# Residue swaps in a nanobody against an arthropod PH domain-containing protein

Target, a PH domain-containing protein from an arthropod (the sequence may be one domain of it): MAIEAMEGPLCKWTNVMKGWQYRWFVLDDNAGLLSYYTSKEKMIKGDRRGCVRLKGAVIGIDDEDDSTFTITVDGKMFHFQVECQLSLNS

Starting binder, a nanobody numbered sequentially along the chain: QVQLQESGGGLVQAGGSLRLSCTVSGRTRRASILGWFRQAAGKGREFVAAMLGNGAWRYHTDSVKGRFTISKDSAKNTMYLQMNSLKPEDTAVYYCAHRRAPLIITREEYYDNWGQGTQVTVSS

This is the structural model for those sequences.
């Protein structure tokens, strides 16, 4: 089986103090798992920051905000953004 | 409503090159996916390549990595698939597709809009 996982940077909401944080994401379609790392280097080393199970998950989109989406699973909602706004934190 | 139209297919000798175009009409989200699939005669539709609507990441299936390159010209709202070093095994109908949400990029059942397809035939 070839590696068919999509990977790349996205921003994930963490909390009101840290806000949006860049993470390197790896999507494993077969396992139904979205893993995230603080960097690509950490991904190569296998130092995973966290993951989101996608089985039973609902992906939410907002027609008015074309850069964001959510994943809702097990009563938890995770917020993601492409091209996130880090100007105050960087 | 997103509508997609492929063009640029044709007959080419093995080792040759071809560039496919996918013209996108309608508005797409930055947090969306544009992709290429292909279907050889008698086979299912298989994933070739995909990118985020904003161009931030691109992914190519292993059998085309290094030979095919997905790209986008945002000014023309057109996605491309540059196919180099073509092999007879690349013979297929090529489809462009669009998914309104990011993620799950290789599974055809998650794509919302499809083009009609363009035939690529690679002769030995």
């Amino acid at each position: 089986m070839a590696i068919e996982a999509m990977e790349g940077p996205l921003c994930k909401w963490t909390n009101v103090m840290k806000g949006w944080q860049y993470r390197w994401f790896v999507l494993d379609d077969n396992a139904g798992l979205l893993s995230y790392y603080t960097s690509k280097e950490k991904m190569i080393k296998g130092d995973r920051r966290g993951c989101v199970r996608l089985k039973g998950a609902v992906i939410g989109i907002d027609d008015e905000d074309d850069s964001t989406f959510t994943i809702t699973v097990d009563g938890k909602m995770f917020h993601f953004q492409v091209e996130c706004q880090l100007s105050l934190n960087s | 409503q997103v509508q997609l139209q492929e063009s640029g297919g044709g007959l080419v000798q093995a080792g040759g090159s071809l560039r496919l175009s996918c013209t996108v009409s309608g508005r797409t989200r930055r947090a969306s996916i544009l992709g290429w699939f292909r279907q050889a005669a008698g086979k299912g539709r298989e994933f070739v390549a995909a990118m985020l609507g904003n161009g931030a990441w691109r992914y190519h299936t292993d059998s085309v990595k290094g030979r095919f390159t997905i790209s986008k010209d945002s000014a023309k709202n057109t996605m491309y698939l540059q196919m180099n070093s073509l092999k007879p095994e690349d013979t297929a109908v090529y489809y462009c597709a669009h998914r309104r949400a990011p993620l799950i990029i290789t599974r055809e059942e998650y794509y919302d809009n499809w083009g009609q397809g363009t035939q690529v035939t690679v002769s030995s």

The structures are predicted, and each verdict on binding is computed from how the interface looks in them; nothing here was measured.

## 1. Ile105Leu

Ile105 sits in CDR3 of the binder, where it lay against the target's Met6. This variant changed nothing else.

Effect of Ile105Leu on target engagement: predicted to be reduced relative to the working design, so Ile105 stayed. The model gave no reliable placement for Leu105, so the contacts can't explain the drop. Leucine is just as greasy and about as large, which leaves side-chain shape as a tentative suspect.

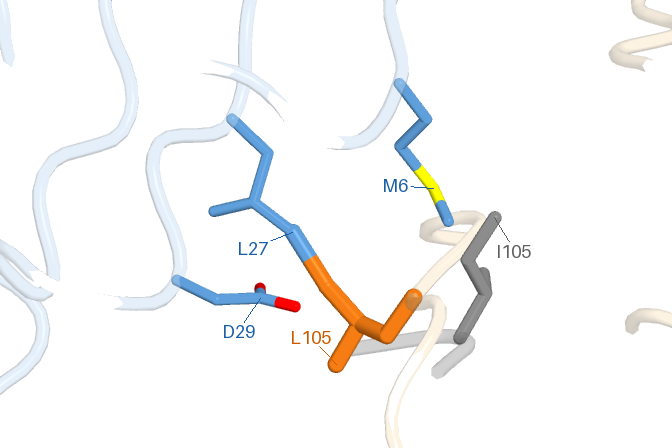
Close-up of Ile105Leu, with the old side chain in gray, the new one in orange and the target's Met6, Leu27 and Asp29 in blue. Only one of the repeated predictions is pictured each time, with dashes for its possible hydrogen bonds; the discussion ignores those that don't recur across predictions.

## 2. Leu52Phe, Arg99Glu and Thr106Val

Leu52 in CDR2 touched the target's Val82. In CDR3, Arg99 only grazed Ile59, while Thr106 sat against Glu4 and hydrogen-bonded to Asp29.

This triple swap in the binder was likely a poorer binder than the working design, according to the prediction, and it was dropped. None of the new side chains could be placed with confidence. One plausible factor is that valine's side chain cannot replace threonine's hydrogen bond to Asp29, but the three swaps can't be separated.

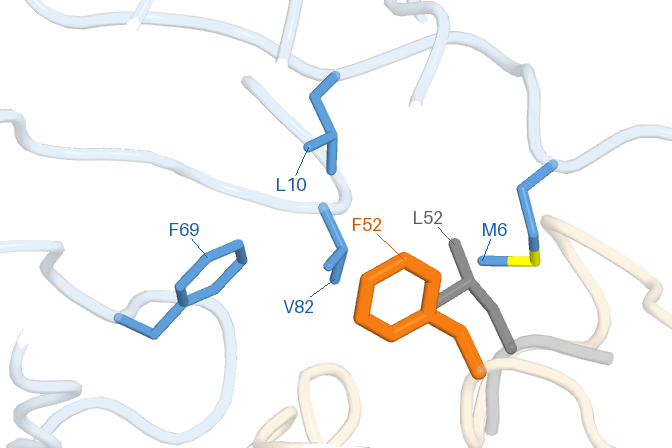
Close-up of Leu52Phe, with the target's Met6, Leu10, Phe69 and Val82.

## 3. Arg30Tyr, Arg100Leu and Leu103Met

Arg30 in CDR1 made salt bridges to the target's Asp66 and Glu83, and its backbone paired with that of Asp66. Arg100 in CDR3 lay on Ile61 and formed a salt bridge with Asp63. Leu103, also in CDR3, brushed Leu27, Leu34, Phe69 and Ile71.

With these three swaps, predicted binding came out much weaker than for the working design, which was left unchanged. There was no dependable pose to read new contacts from. The likely problem is charge: two arginines facing acidic target residues were replaced by uncharged side chains.

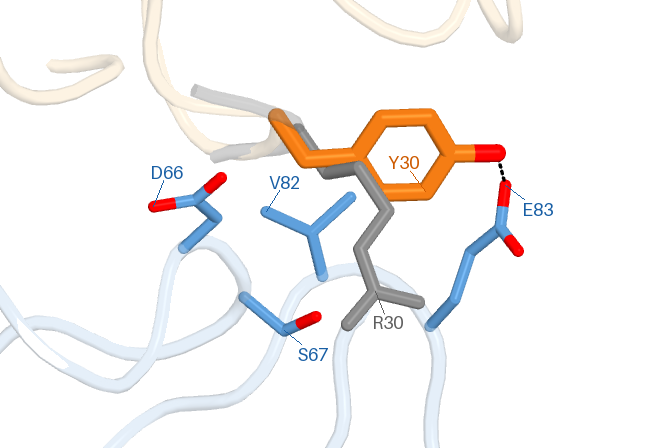
Close-up of Arg30Tyr, with the target's Asp66, Ser67, Val82 and Glu83.

## 4. Ala31Met, Tyr59Trp and Thr106His

Ala31 in CDR1 shared a backbone-to-backbone hydrogen bond with the target's Asp66 and touched Ser67 and Val82. Tyr59 in CDR2 rested on Glu4 and Ala5. Thr106 still had its contact with Glu4 and its hydrogen bond to Asp29.

If we introduced all three, what we would expect to see is looser binding, so none was kept. The new residues had no trustworthy placement. All three replacements are bulkier than the originals, and crowding is a reasonable guess, though no more than that.

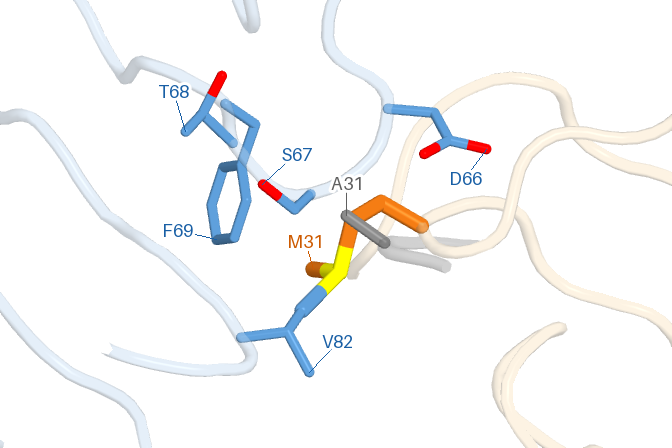
Close-up of Ala31Met, with the target's Asp66, Ser67, Thr68, Phe69 and Val82.

## 5. Arg100Asp, Ile104Leu and Ile105Pro

All three positions are in CDR3. Arg100 had its salt bridge with the target's Asp63 and its contact with Ile61, Ile104 skimmed Leu27, Asp29 and Ile59, and Ile105 lay against Met6.

Arg100Asp, Ile104Leu and Ile105Pro / the target: no real effect predicted. The working design stayed as it was. Asp100 merely skimmed Ile61 and had no salt bridge, Leu104 skimmed Leu27, Asp29 and Leu54, and Pro105 still met Met6. Elsewhere, Arg29 lost a hydrogen bond to the backbone of Thr68, while Trp57 gained Phe25 and Tyr59 gained Met6. Those added nonpolar contacts may have offset the lost charge pairing.

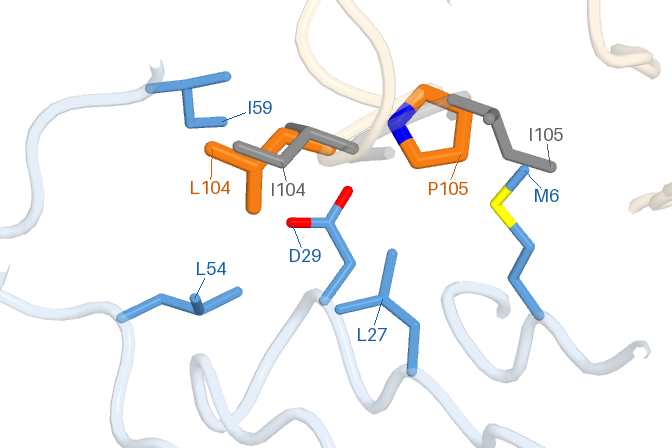
Close-up of Ile105Pro and Ile104Leu, with the target's Met6, Leu27, Asp29, Leu54 and Ile59.

## 6. Trp57Met

Trp57 in CDR2 covered the target's Met6, Glu7, Gly8, Pro9 and Leu10, and its side chain hydrogen-bonded to the backbone of Pro9.

Effect of Trp57Met on target engagement: predicted to be comparable to the working design, which kept its tryptophan. Met57 touched the same five residues but lost the hydrogen bond, while Tyr59 picked up Met6. Methionine is long and nonpolar, which probably let it cover much the same surface.

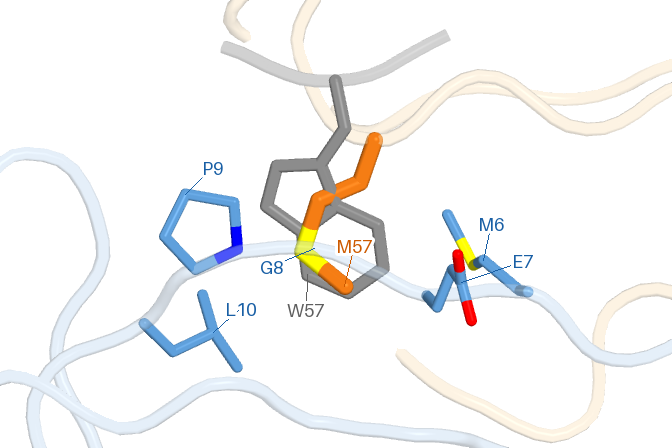
Close-up of Trp57Met, with the target's Met6, Glu7, Gly8, Pro9 and Leu10.

## 7. Leu52Trp, Asn54Gly and Ala101Leu

In CDR2, Leu52 touched the target's Val82, and Asn54 contacted and hydrogen-bonded to Glu83. Ala101 in CDR3 grazed Ile59 and Ile61.

This combination in the binder was likely a better binder than the working design, by prediction, and all three swaps were carried forward. Trp52 reached Leu10 and Phe69 as well as Val82. Gly54 only skimmed Val82 and Glu83, but neighboring Gly55 gained a backbone hydrogen bond to Glu83. Leu101 just grazed Ile61. Trp57 gained Phe25 and Tyr59 gained Met6, while Arg100 lost its salt bridge with Asp63 and Ile105 lost Met6. The larger aromatic surface at 52 is a likely contributor, though the swaps were not tested apart.

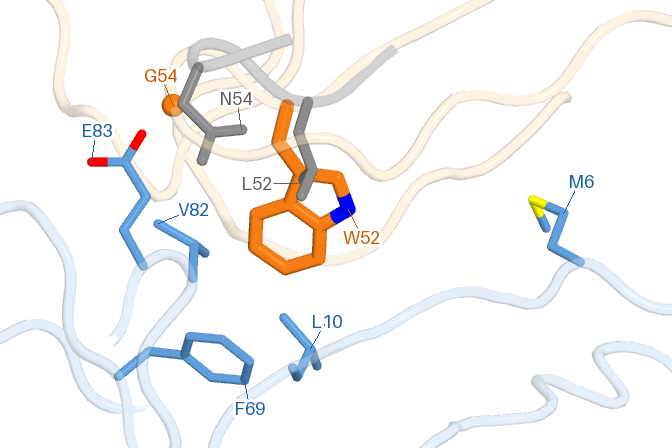
Close-up of Leu52Trp and Asn54Gly, with the target's Met6, Leu10, Phe69, Val82 and Glu83.

## 8. Arg58Ile

Arg58 is in CDR2 but had no steady contact with the target.

With Arg58Ile, predicted binding came out stronger than for the working design, and Ile58 was carried forward. Ile58 made no steady contact either. The changes were elsewhere: Leu101 gained Ile59, and Leu103 gained Ile59 and Phe69, while Ala31 lost Ser67, Gly55 lost its hydrogen bond to Glu83 and Ile104 lost Met6. Any benefit must be indirect, and the contacts don't show how it arises.

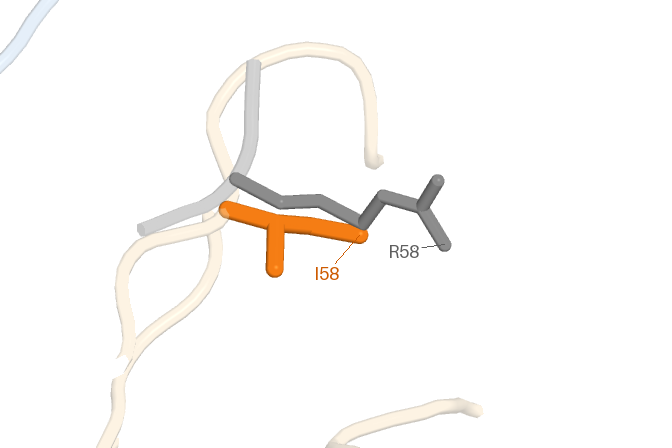
Close-up of Arg58Ile, with no target residue near enough to be drawn.

## 9. Trp57His

By now Trp57 covered the target's Phe25 as well as Met6, Glu7, Gly8, Pro9 and Leu10, with its hydrogen bond to the backbone of Pro9 in place.

If we introduced Trp57His, what we would expect to see is much looser binding, so tryptophan stayed. His57 kept the hydrogen bond but touched only Gly8 and Pro9. Tyr59 gained Ala5, while Ala56 lost Pro9, Leu103 lost Ile71 and Ile105 lost Met6. Histidine is smaller and more polar, so it probably covers this greasy patch poorly.

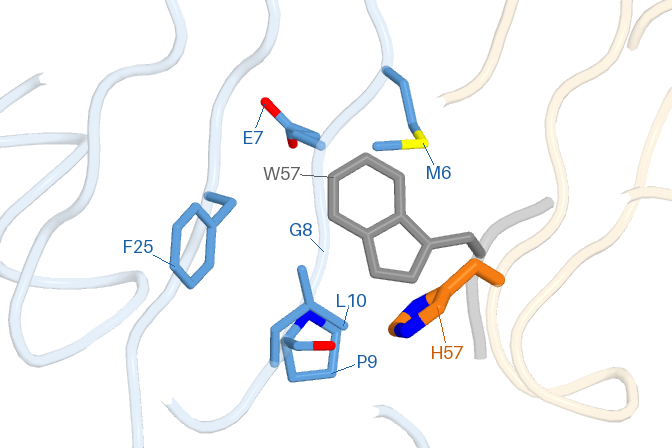
Close-up of Trp57His, with the target's Met6, Glu7, Gly8, Pro9, Leu10 and Phe25.

## 10. Arg30Trp, Gly54Phe and Tyr59Asn

Arg30 held salt bridges to the target's Asp66 and Glu83, touched Ser67, and kept its backbone pairing with Asp66. Gly54 skimmed Glu83. Tyr59 hydrogen-bonded to Glu4 and lay on Met6.

Arg30Trp, Gly54Phe and Tyr59Asn / the target: strongly unfavorable, as predicted, and none was adopted. No new contacts could be read with confidence. Losing the positive charge at 30 is the plainest candidate, with the other two swaps possibly adding to it.

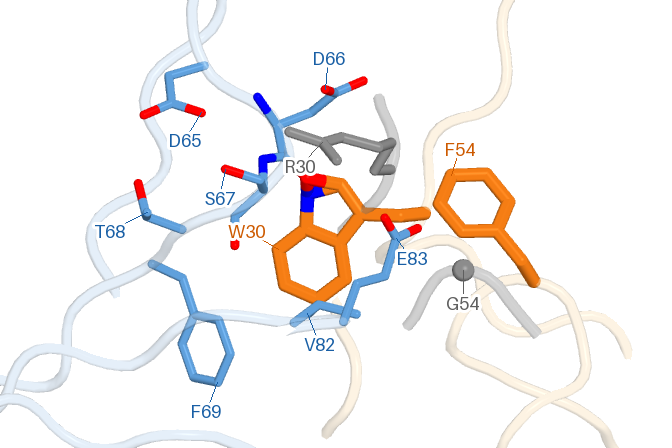
Close-up of Arg30Trp and Gly54Phe, with the target's Asp65, Asp66, Ser67, Thr68, Phe69, Val82 and Glu83.

## 11. Arg30Tyr, Trp52Phe and Gly53Glu

Arg30 had the same contacts as before. Trp52 covered the target's Leu10, Phe69 and Val82, and Gly53 skimmed Val82 and Glu83.

Effect of this triple swap on target engagement: predicted to be greatly reduced relative to the working design, which was retained. Tyr30 kept the backbone pairing with Asp66 and touched Ser67 and Glu83, but had no salt bridge. Phe52 met the same three residues as Trp52, and Glu53 had no steady contact. Ala56 lost Pro9 and Leu103 lost Phe69. Removing a positive charge and adding a negative one probably both count against an acidic surface.

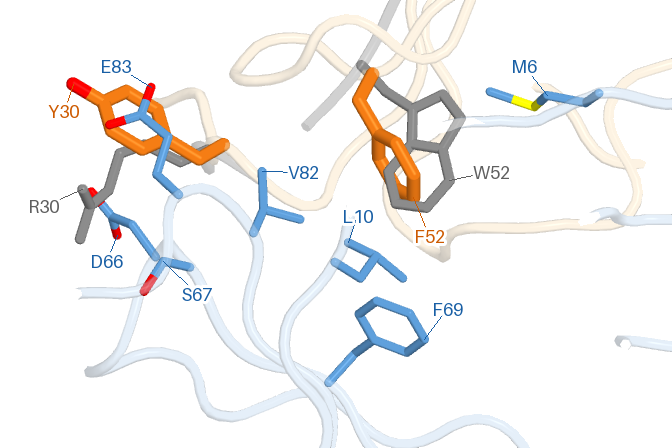
Close-up of Arg30Tyr and Trp52Phe, with the target's Met6, Leu10, Asp66, Ser67, Phe69, Val82 and Glu83.

## 12. Ala31Asn, Leu101Trp and Ile105Val

Ala31 had its backbone pairing with the target's Asp66 and a contact with Val82. Leu101 lay on Ile59 and Ile61, and Ile105 on Met6.

The trio in the binder was likely a far poorer binder than the working design, on the model's reckoning, and was not kept. Oddly, the contacts looked richer: Asn31 added side-chain hydrogen bonds to the backbone of Asp66 and Thr68, Trp101 added Gly60, Val105 still met Met6, and Tyr59 gained Ala5. The contacts do not explain this result.

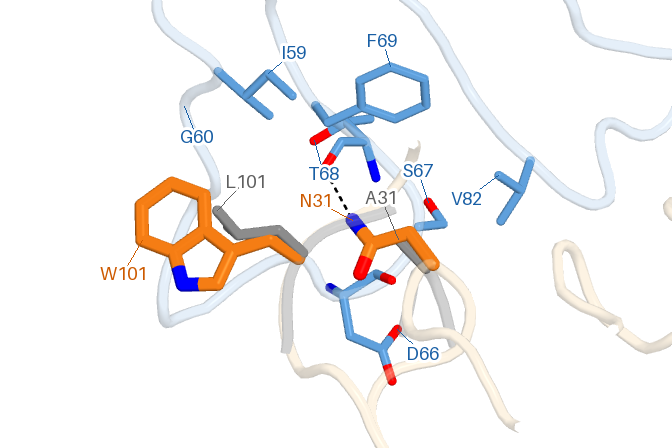
Close-up of Ala31Asn and Leu101Trp, with the target's Ile59, Gly60, Asp66, Ser67, Thr68, Phe69 and Val82.

## 13. Arg30Tyr, Trp52Phe and Leu101Val

The first two swaps had appeared together before, now with Leu101Val in place of Gly53Glu. Arg30 still bridged the target's Asp66 and Glu83, Trp52 covered Leu10, Phe69 and Val82, and Leu101 lay on Ile59 and Ile61.

With this set, predicted binding came out weaker than for the working design, so nothing changed. Tyr30 kept its backbone pairing, touched Asp66, Val82 and Glu83, and hydrogen-bonded to Glu83. Phe52 matched tryptophan's contacts, and Val101 kept only Ile59. Arg27 gained a hydrogen bond to the backbone of Asp63 and Ala31 gained Ser67, while Leu103 lost Ile71. A neutral tyrosine probably can't make up for arginine's charge here.

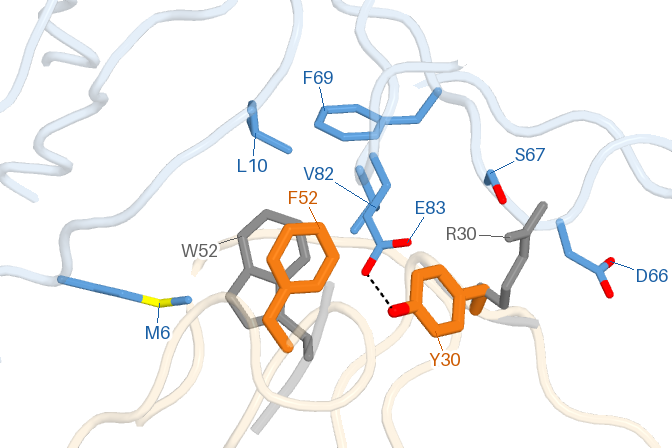
Close-up of Arg30Tyr and Trp52Phe, with the target's Met6, Leu10, Asp66, Ser67, Phe69, Val82 and Glu83.

## 14. Ile33Pro, Leu34Met and Tyr110Glu

Ile33 and Leu34 are in CDR1 and Tyr110 is in CDR3. In the working design, none of them had a steady contact with the target.

If we introduced these three, what we would expect to see is much tighter binding, and all three were carried forward. The new residues didn't touch the target steadily either. Around them, Ala31 gained Ser67, Pro102 gained Ile61 and Ile104 gained Met6, while Arg30 lost its salt bridge with Glu83, Leu101 lost Ile59 and Leu103 lost Phe69. That mixed exchange doesn't account for so large a gain, and no single swap can be credited.

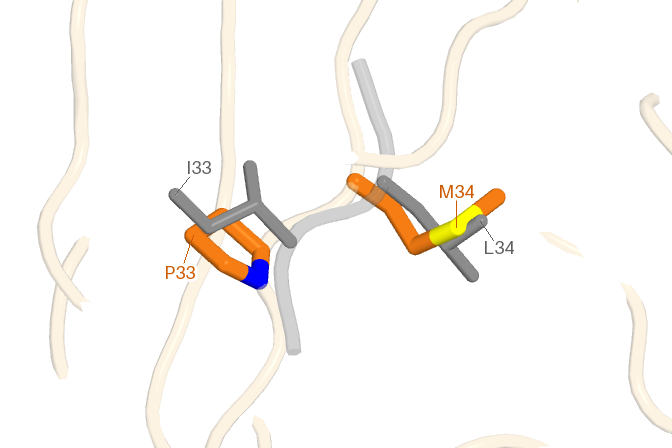
Close-up of Ile33Pro and Leu34Met, with no target residue near enough to be drawn.

## 15. Gly54Ser

Gly54 in CDR2 now made a hydrogen bond from its backbone to the target's Glu83.

Gly54Ser / the target: unfavorable, by prediction, so glycine stayed. Ser54 used its side chain to hydrogen-bond to Glu83 and also rested against it, while Tyr59 lost its contact with Glu4. The new polar contact evidently brought no predicted benefit, and the lost tyrosine contact may be part of the cost.

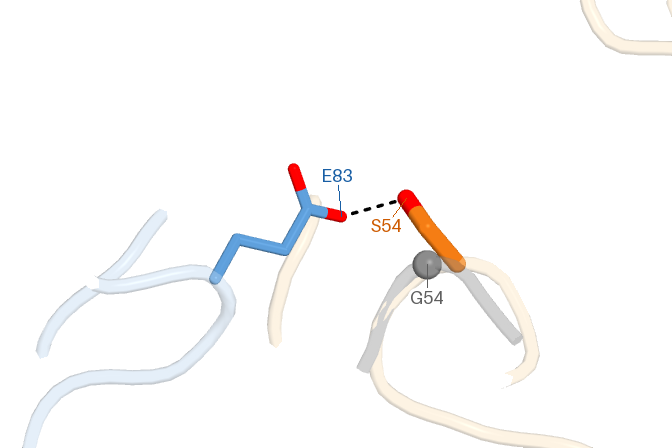
Close-up of Gly54Ser, with the target's Glu83.

## 16. Gly53Asp, Ala56Glu and Tyr59Phe

All three are in CDR2. Gly53 skimmed the target's Val82 and Glu83, Ala56 touched Pro9, and Tyr59 lay on Glu4 and Met6.

Effect of the three swaps on target engagement: predicted to be greatly reduced relative to the working design, so they were set aside. Asp53 had no steady contact, Glu56 still met Pro9, and Phe59 touched Ala5 as well as Glu4 and Met6. Arg30 regained its salt bridge with Glu83 but lost Ser67, as did Ala31. Two added negative charges near an acidic target are the likeliest culprits.

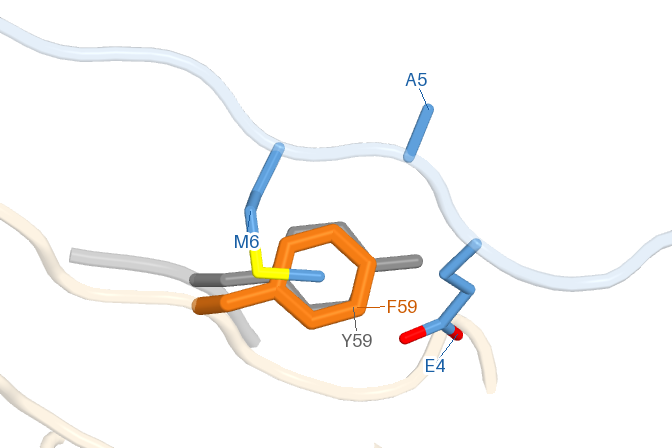
Close-up of Tyr59Phe, with the target's Glu4, Ala5 and Met6.

## 17. Arg30Trp, Arg100Thr and Arg107Leu

Arg30 had its salt bridge and backbone pairing with the target's Asp66, plus contacts with Ser67 and Glu83. In CDR3, Arg100 lay on Ile61 and Arg107 formed a salt bridge with Asp29.

This variant was likely a far poorer binder than the working design, again by prediction, and was rejected. No reliable pose came back for the new residues. Removing three positive charges from a binder that faces so many acidic residues is the probable reason.

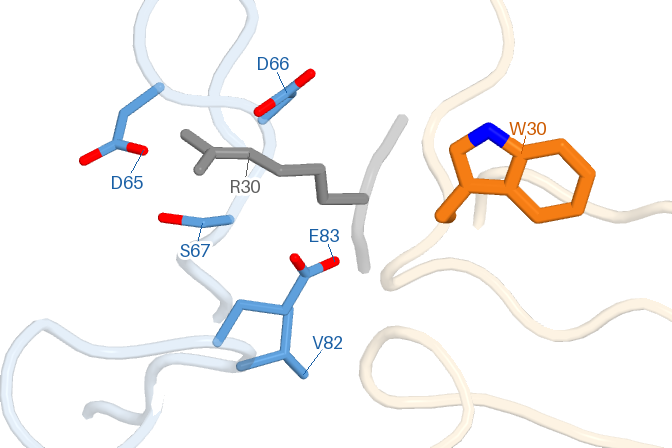
Close-up of Arg30Trp laid onto the earlier design's pose, with the target's Asp65, Asp66, Ser67, Val82 and Glu83.

## The final design

The best design overall was the one from variant 14, predicted to bind far better than the start. It carries Ile33Pro, Leu34Met, Leu52Trp, Asn54Gly, Arg58Ile, Ala101Leu and Tyr110Glu.

Final binder: QVQLQESGGGLVQAGGSLRLSCTVSGRTRRASPMGWFRQAAGKGREFVAAMWGGGAWIYHTDSVKGRFTISKDSAKNTMYLQMNSLKPEDTAVYYCAHRRLPLIITREEEYDNWGQGTQVTVSS

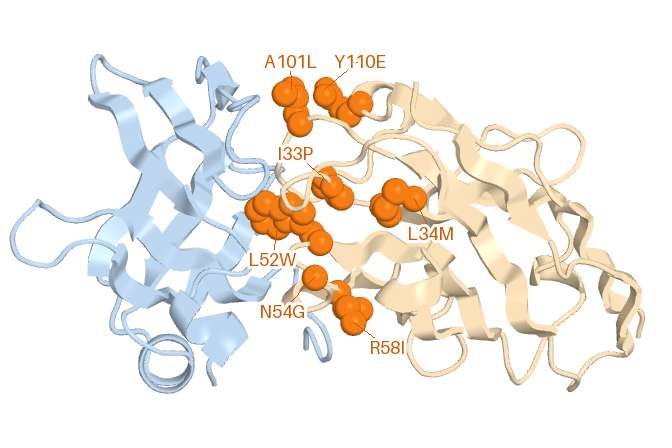
The whole final complex, with the target in pale blue, the binder in pale orange and the side chains that differ from the start as orange spheres.

## What this target wants from a binder

The predictions favor positive charge opposite the target's acidic residues. Arg30, facing Asp66 and Glu83, is the clearest case: every variant that replaced it with tyrosine or tryptophan did worse, though always alongside other swaps. Arg107, paired with Asp29, fits the same picture on thinner evidence. Arg100 is less certain, since aspartate there came out even in one combination.

They also favor broad, nonpolar side chains over the patch formed by Met6, Pro9, Leu10, Phe25 and Phe69. At 57, tryptophan or methionine served and histidine did not, and both were tested alone. Trp52 arrived with a predicted gain, and phenylalanine there appeared only in losing groups. At 105, isoleucine beat leucine in a direct test.

Small residues suit the stretch near Val82 and Glu83. Gly54 beat serine on its own, while Ala31 and Gly53 were replaced only in losing groups. Tyr59 also looks worth keeping, with the same caveat.

What to avoid, on these predictions, is extra negative charge in CDR2 beside the acidic surface. Finally, positions that never touch the target can still matter: Arg58Ile and the swaps at 33, 34 and 110 came with predicted gains that the contacts don't explain.